# Side-chain swaps in a nanobody against a spore protein

Our target is small, acid-soluble spore protein I from Paenibacillaceae.

Target sequence: MQNFNLRQAIIMRVQDKSSEELTDIIDSSINSDEKTLPGLGVLFEMIWQNSEKREQNRMVQCLHNHLHPQS

Starting nanobody, numbered sequentially along the chain: QVQLVESGGGMVQPGGSLRLSCAASGFTFSNSFMSWVRRAPGKGPEWVSTIAGSGTLTDYADSVKGRFTISRDNAKNTLYLQMNSLKPEDTALYYCAKPKNPLVIELAYWGQGTQVTVSS

The predicted pose of the binder on its target:
Amino acid sequence: MQNFNLRQAIIMRVQDKSSEELTDIIDSSINSDEKTLPGLGVLFEMIWQNSEKREQNRMVQCLHNHLHPQS
Amino acid sequence: QVQLVESGGGMVQPGGSLRLSCAASGFTFSNSFMSWVRRAPGKGPEWVSTIAGSGTLTDYADSVKGRFTISRDNAKNTLYLQMNSLKPEDTALYYCAKPKNPLVIELAYWGQGTQVTVSS
């Protein structure tokens, strides 16, 4: 009887979106109100869960390189 | 600018029906999920129902399931709430609402509301 769940709420908002529309939503949420961050987290979780290991590794490497840049 | 205008409220007897409308402008209506929220006298906002932009997914508060039906006509930029089997506890000011961004839970744009009164 749960009426609210963050994952469920975000899925309902984006489930009918095209790839182009999803890109627009993500782009408009970057460097935006911090209230977008939990929703971005749900999107990232879905991307991660539906990515192959190679893609997961690439995403982590990208993140690590940004956190630890080398000249 | 975002505008939301509710209409269709009124006074009905218990067991009666009403259909609320919300006219939307100033944004791409078909891209936005929409919600109905109500405020009973002396109470805070209570979420009633939500519908996806395409209209293919809906959700309802337990208190209204089976009695209320949310729908939309994207060609007319209009959101609806069909309310059947109305009870005195459904008496409230009913608003249509949307967030600023699909990933933000908080509803940021609200209409002025339409009053529904169910007299016992």

Every structure and binding change we discuss is a computational prediction, not an experimental observation.

## Trial 1: D59I

We begin in the binder's CDR2, where D59 only grazes the target's M12, and swap it for isoleucine. The predicted verdict is a loss.

The variant has no reliable pose, so contacts cannot tell us why. The starting design remains our reference, the best design so far, on which each trial builds.

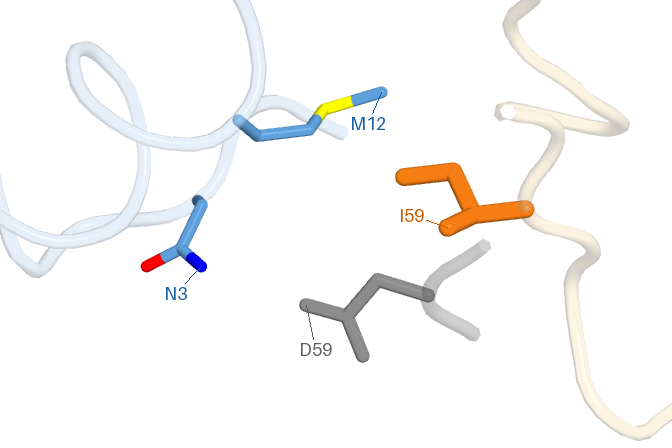
D59I near target N3 and M12, with the old side chain gray, the new one orange and target residues blue. Each close-up shows one of several predicted models, with close polar atoms joined by dashes; a bond that most other predictions lack is treated as absent in the text.

## Trial 2: F33V

In CDR1, F33 rests against the target's R13. With valine here, predicted binding goes up, and F33V enters the reference.

V33 touches the same arginine, so the contacts alone don't explain the gain. Perhaps a compact, branched side chain fits beside R13 more easily than a ring.

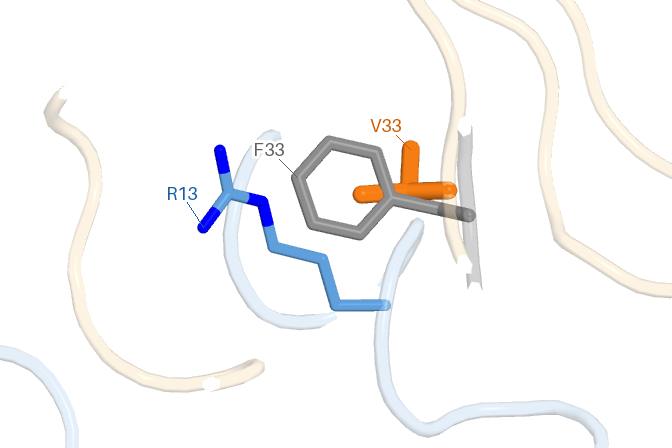
F33V beside target R13.

## Trial 3: P102H and L103T

Now we make two swaps in CDR3. P102 has a backbone hydrogen bond to target R13 and touches I25, while L103 nestles among target I10, I25, T36, G39, L40 and L43. Think of P102H with L103T as a large downgrade to predicted binding. The reference stands.

No trustworthy pose emerges. A small, polar threonine probably suits that largely hydrophobic pocket poorly, but we cannot separate its effect from the histidine's.

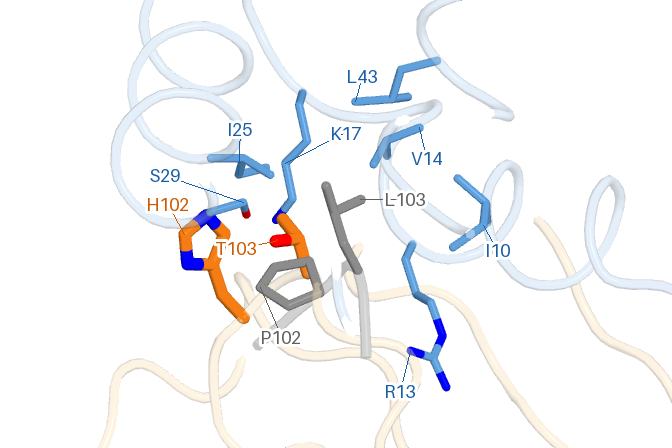
P102H and L103T laid onto the earlier pose, near target I10, R13, I25 and L43.

## Trial 4: P102I

Here P102 alone, with its contacts to target R13 and I25, becomes isoleucine. The model expects binding to rise, and we carry P102I forward.

I102 keeps both contacts and also packs against R13. Binder N101 now meets target T36, although binder I105 loses its backbone hydrogen bond to R13. Extra nonpolar contact along the arginine's side chain plausibly outweighs that loss.

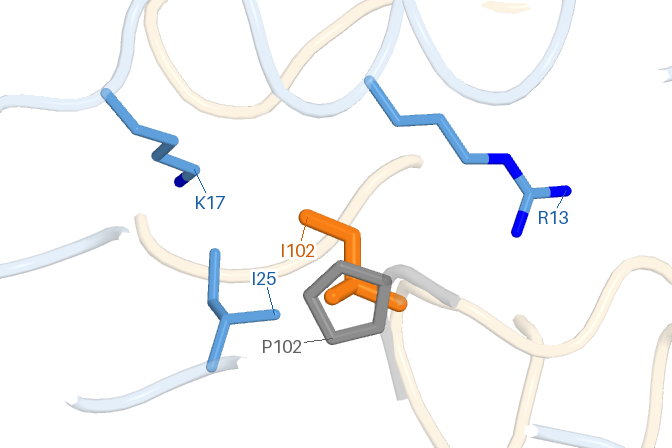
P102I with target R13, K17 and I25.

## Trial 5: V33A

Back in CDR1, V33, which leans on target R13, is trimmed to alanine. Predicted affinity is sharply diminished, so we keep valine.

A33 still touches R13. Contacts shift elsewhere: binder W47, G53 and D59 gain some, while binder N101 loses target S29 and T36. Since valine beats both phenylalanine and alanine, this position seems to prefer an intermediate size.

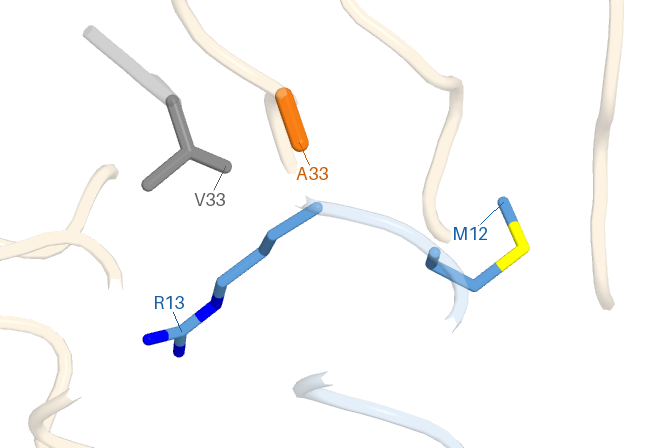
V33A near target M12 and R13.

## Trial 6: I105M

I105 in CDR3 lies against target F4 and L6, and we swap it for methionine. Predicted affinity comes back about flat, leaving the reference unchanged.

M105 gives up F4, keeps L6 and reaches A9, I10 and R13. Touching more residues brings no clear benefit, perhaps because ordering a flexible side chain has a cost.

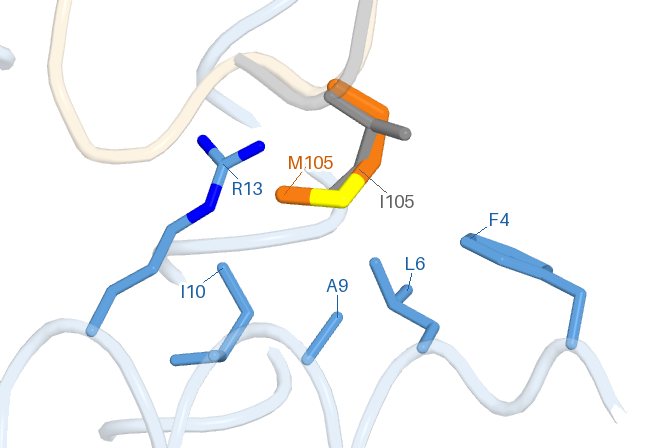
I105M among target F4, L6, A9, I10 and R13.

## Trial 7: A52N and S54Y

In CDR2, A52 brushes target M12 and D16, while S54 packs against D16 and hydrogen-bonds to it through backbone and side chain. For A52N with S54Y, the predicted verdict is a gain. Both join the reference.

N52 packs against M12 and hydrogen-bonds to its backbone and to D16. Y54 keeps the backbone bond and packing at D16, and extends to target E21, which it both touches and hydrogen-bonds. Binder S30 also picks up target K17, and binder T56 picks up Q15 and D16. Longer hydrogen-bond donors appear to suit this acidic patch, though neither swap can claim the credit alone.

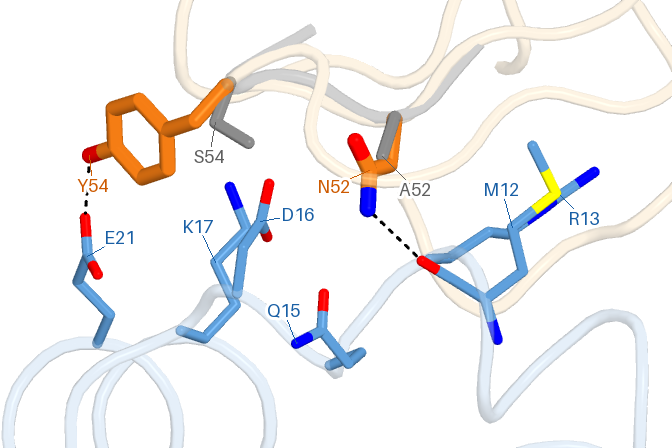
A52N and S54Y with target M12, Q15, D16 and E21.

## Trial 8: N31G

N31 in CDR1 now scarcely reaches target K17. When it becomes glycine, predicted binding stays roughly put, and we retain N31.

G31 forms a backbone hydrogen bond to K17 as binder S30 loses its own, and binder G53 gains one to target D16. This looks like an even trade.

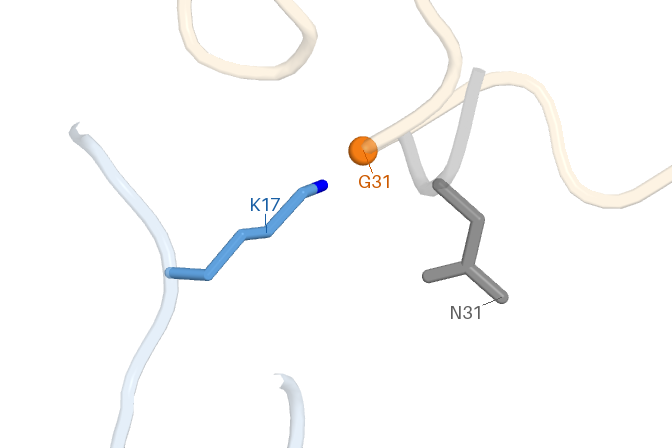
N31G beside target K17.

## Trial 9: L103V

We return to L103 in CDR3, surrounded by target I10, I25, G39, L40 and L43, and shorten it to valine. Think of this as a downgrade to predicted binding. Leucine stays.

V103 touches only target T36 and G39, and binder N101 loses its contact with T36. Being hydrophobic is apparently not enough: the side chain must also reach into the pocket between the helices.

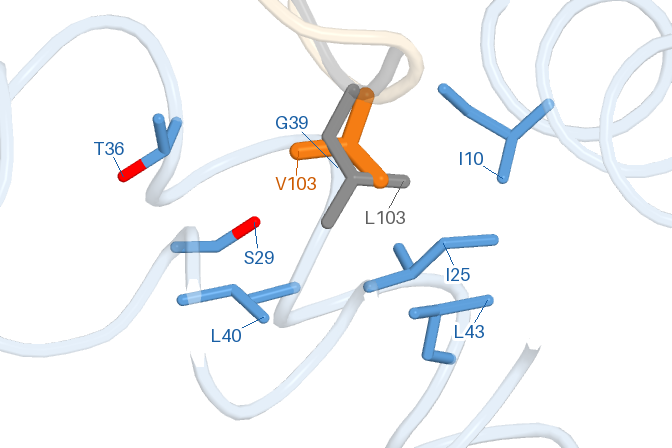
L103V among target I10, I25, T36, G39, L40 and L43.

## Trial 10: L57W

L57 in CDR2 sits against target M12 and Q15. For a swap to tryptophan, the model expects binding to fall, so the reference stands.

W57 keeps M12 but loses Q15. Binder T56 moves its hydrogen bond from Q15 to D16, and binder D59 comes off M12. The bulky ring may be crowding its neighbours.

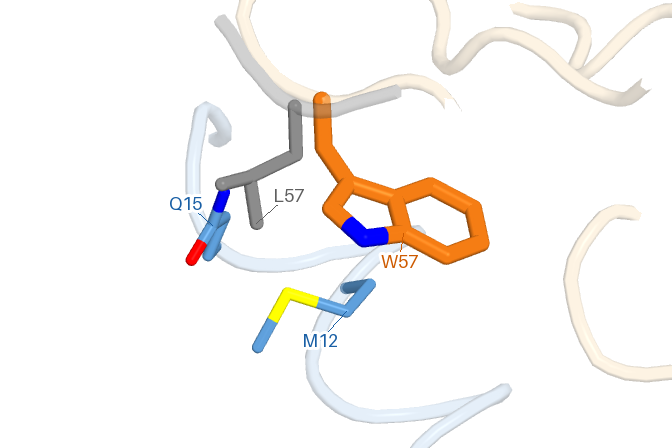
L57W with target M12 and Q15.

## Trial 11: Y54P

Next, proline replaces CDR2's Y54, which packs and hydrogen-bonds with target D16 and E21. Predicted affinity is greatly diminished, and we keep tyrosine.

P54 merely rests against D16. Proline has neither a backbone NH nor a hydroxyl to donate, which likely explains the missing bonds. The damage also spreads, with binder N52 and S30 losing their hydrogen bonds to the target.

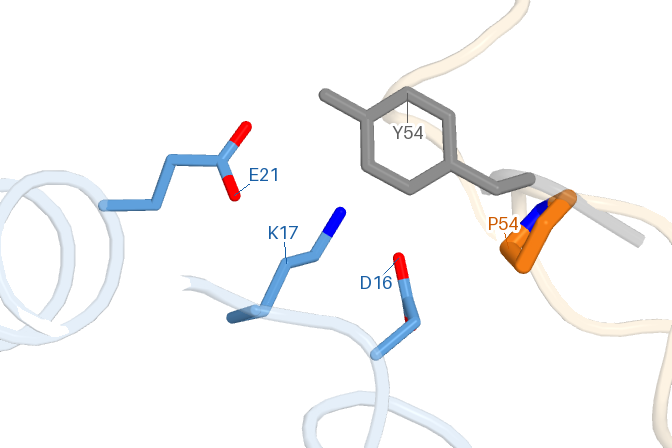
Y54P with target D16, K17 and E21.

## Trial 12: L57D

This time L57, against target M12 and Q15, becomes aspartate. The affinity prediction is essentially flat, so leucine remains.

D57 touches both residues and hydrogen-bonds to Q15, while binder T56 loses its bond there. One partner seems to stand in for another, and the position tolerates a charge.

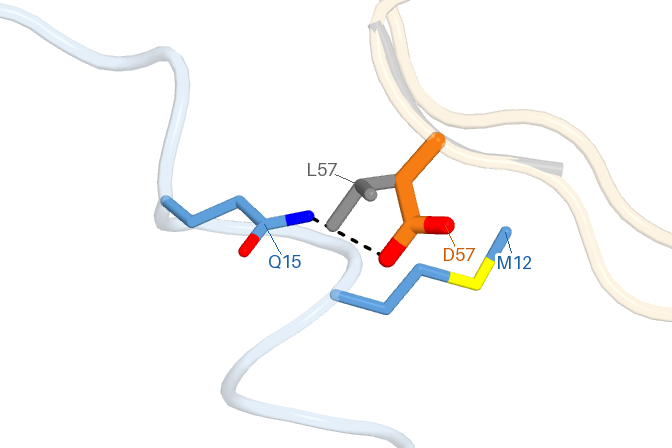
L57D with target M12 and Q15.

## Trial 13: T58V

T58 in CDR2 has only a glancing contact with target M12, and we swap it for the similarly shaped valine. The predicted verdict is neutral, and the reference is unchanged.

V58 is just as peripheral, suggesting that the threonine's hydroxyl contributes little here.

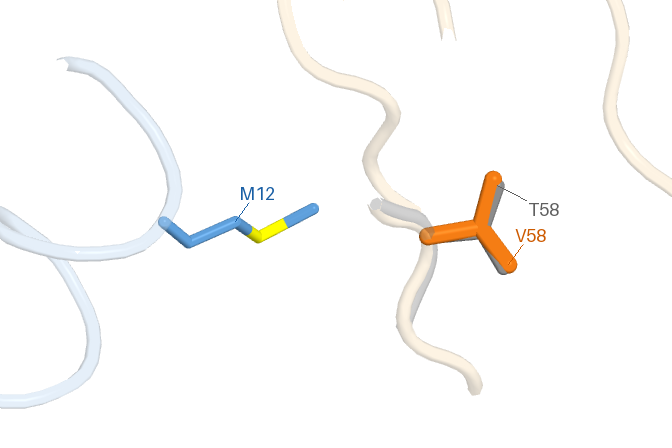
T58V near target M12.

## Trial 14: I51W

I51, also in CDR2, likewise just skims target M12. Think of its swap to tryptophan as a major downgrade to predicted binding. We keep isoleucine.

W51 makes no lasting target contact. Binder T50 loses its packing on M12, N52 its bond to M12's backbone, and S30 its bond to target K17. Position 51 usually faces into a nanobody's core, so a large ring may distort the loop from behind.

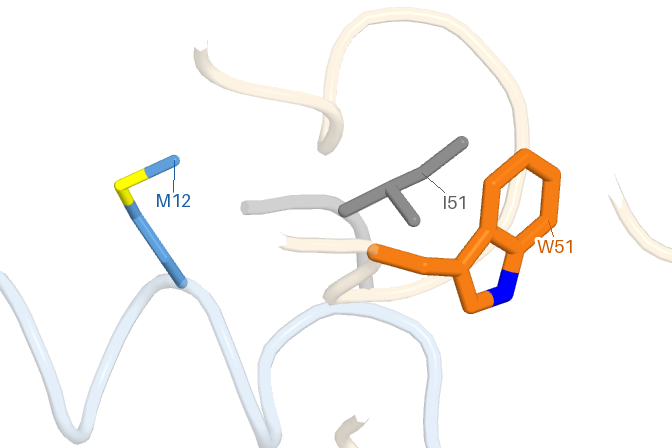
I51W near target M12.

## Trial 15: L57A and I105L

Now alanine replaces L57, which touches target M12 and Q15, and leucine replaces I105, which touches target L6. The model expects binding to hold about steady, and neither swap is carried forward.

A57 retains only M12, while L105 adds target A9 to L6. Binder W47 meets target Q2, and T56 loses its bond to Q15. Both positions look tolerant, although opposing effects could be cancelling.

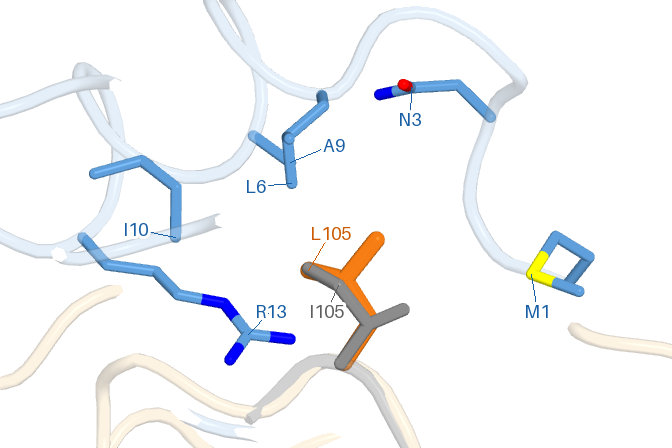
I105L near target L6, A9, I10 and R13.

## Trial 16: N52V and P99W

N52 in CDR2 hydrogen-bonds to target M12 and D16, whereas P99 in CDR3 hardly meets target R13. With N52V and P99W together, predicted affinity is far below that of the reference, which we keep.

The model cannot place this variant with confidence. Valine cannot make asparagine's side-chain hydrogen bonds, and tryptophan might reshape CDR3; either or both could be responsible.

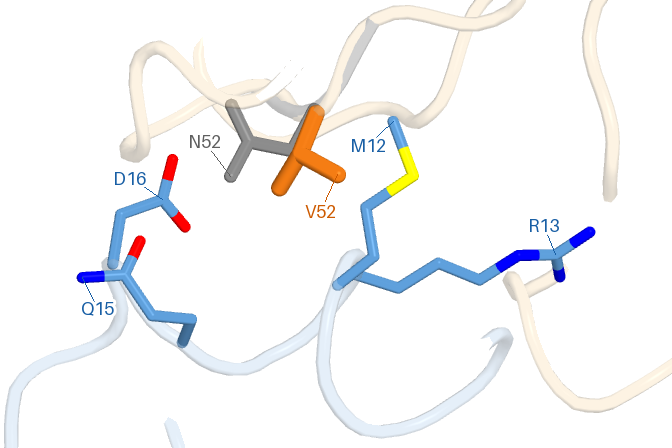
N52V laid onto the earlier pose, with target M12, R13, Q15 and D16.

## Trial 17: S30D and G53R

S30 in CDR1 makes a backbone hydrogen bond to target K17, and G53 in CDR2 lightly touches D16 and K17. For S30D with G53R, the affinity prediction is steeply down. The reference stands.

We have no dependable pose to inspect. The new charges look complementary to K17 and D16, but there may be no room for arginine where glycine sat. The pair leaves the cause unresolved.

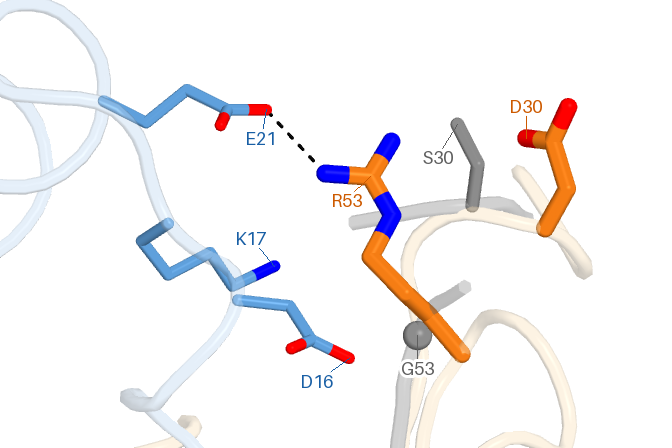
S30D and G53R near target D16, K17 and E21.

## The design with F33V, A52N, S54Y and P102I

The best design in this series is the reference from trial 7. Its modelled interface is confident, and its predicted binding is far better than the start's.

Final sequence: QVQLVESGGGMVQPGGSLRLSCAASGFTFSNSVMSWVRRAPGKGPEWVSTINGYGTLTDYADSVKGRFTISRDNAKNTLYLQMNSLKPEDTALYYCAKPKNILVIELAYWGQGTQVTVSS

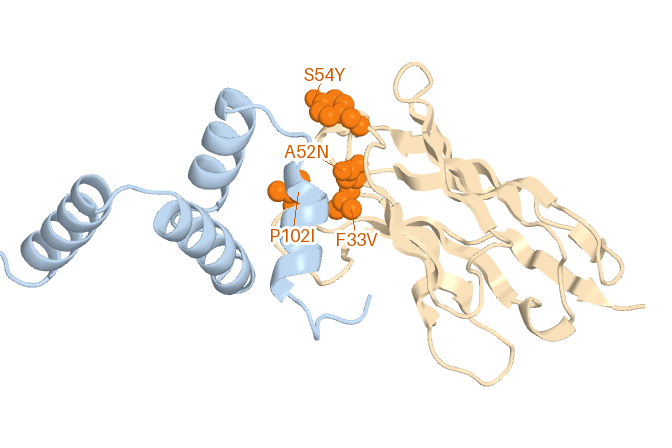
The whole final complex, with the target pale blue, the binder pale orange and side chains that differ from the start as orange spheres.

So what does this target want? In CDR3, the predictions favor hydrophobic side chains with enough reach: I102 against target R13 and I25, and L103 in the pocket lined by I10, I25, L40 and L43. Binder N101, V104 and E106 add contacts, including E106's salt bridge to target K35, but no swap tests them. In CDR1, a medium-sized valine is favored at 33.

In CDR2, the predictions favor hydrogen-bond donors, with N52 and Y54 together engaging target M12, D16 and E21. Binder positions 31, 57, 58 and 105 accept some variation without clear gain.

They argue against alanine at 33, a shorter side chain at 103, proline at 54, tryptophan at 51 or 57, and isoleucine at 59. As positions 51 and 59 remind us, a residue with little target contact is not necessarily free to change.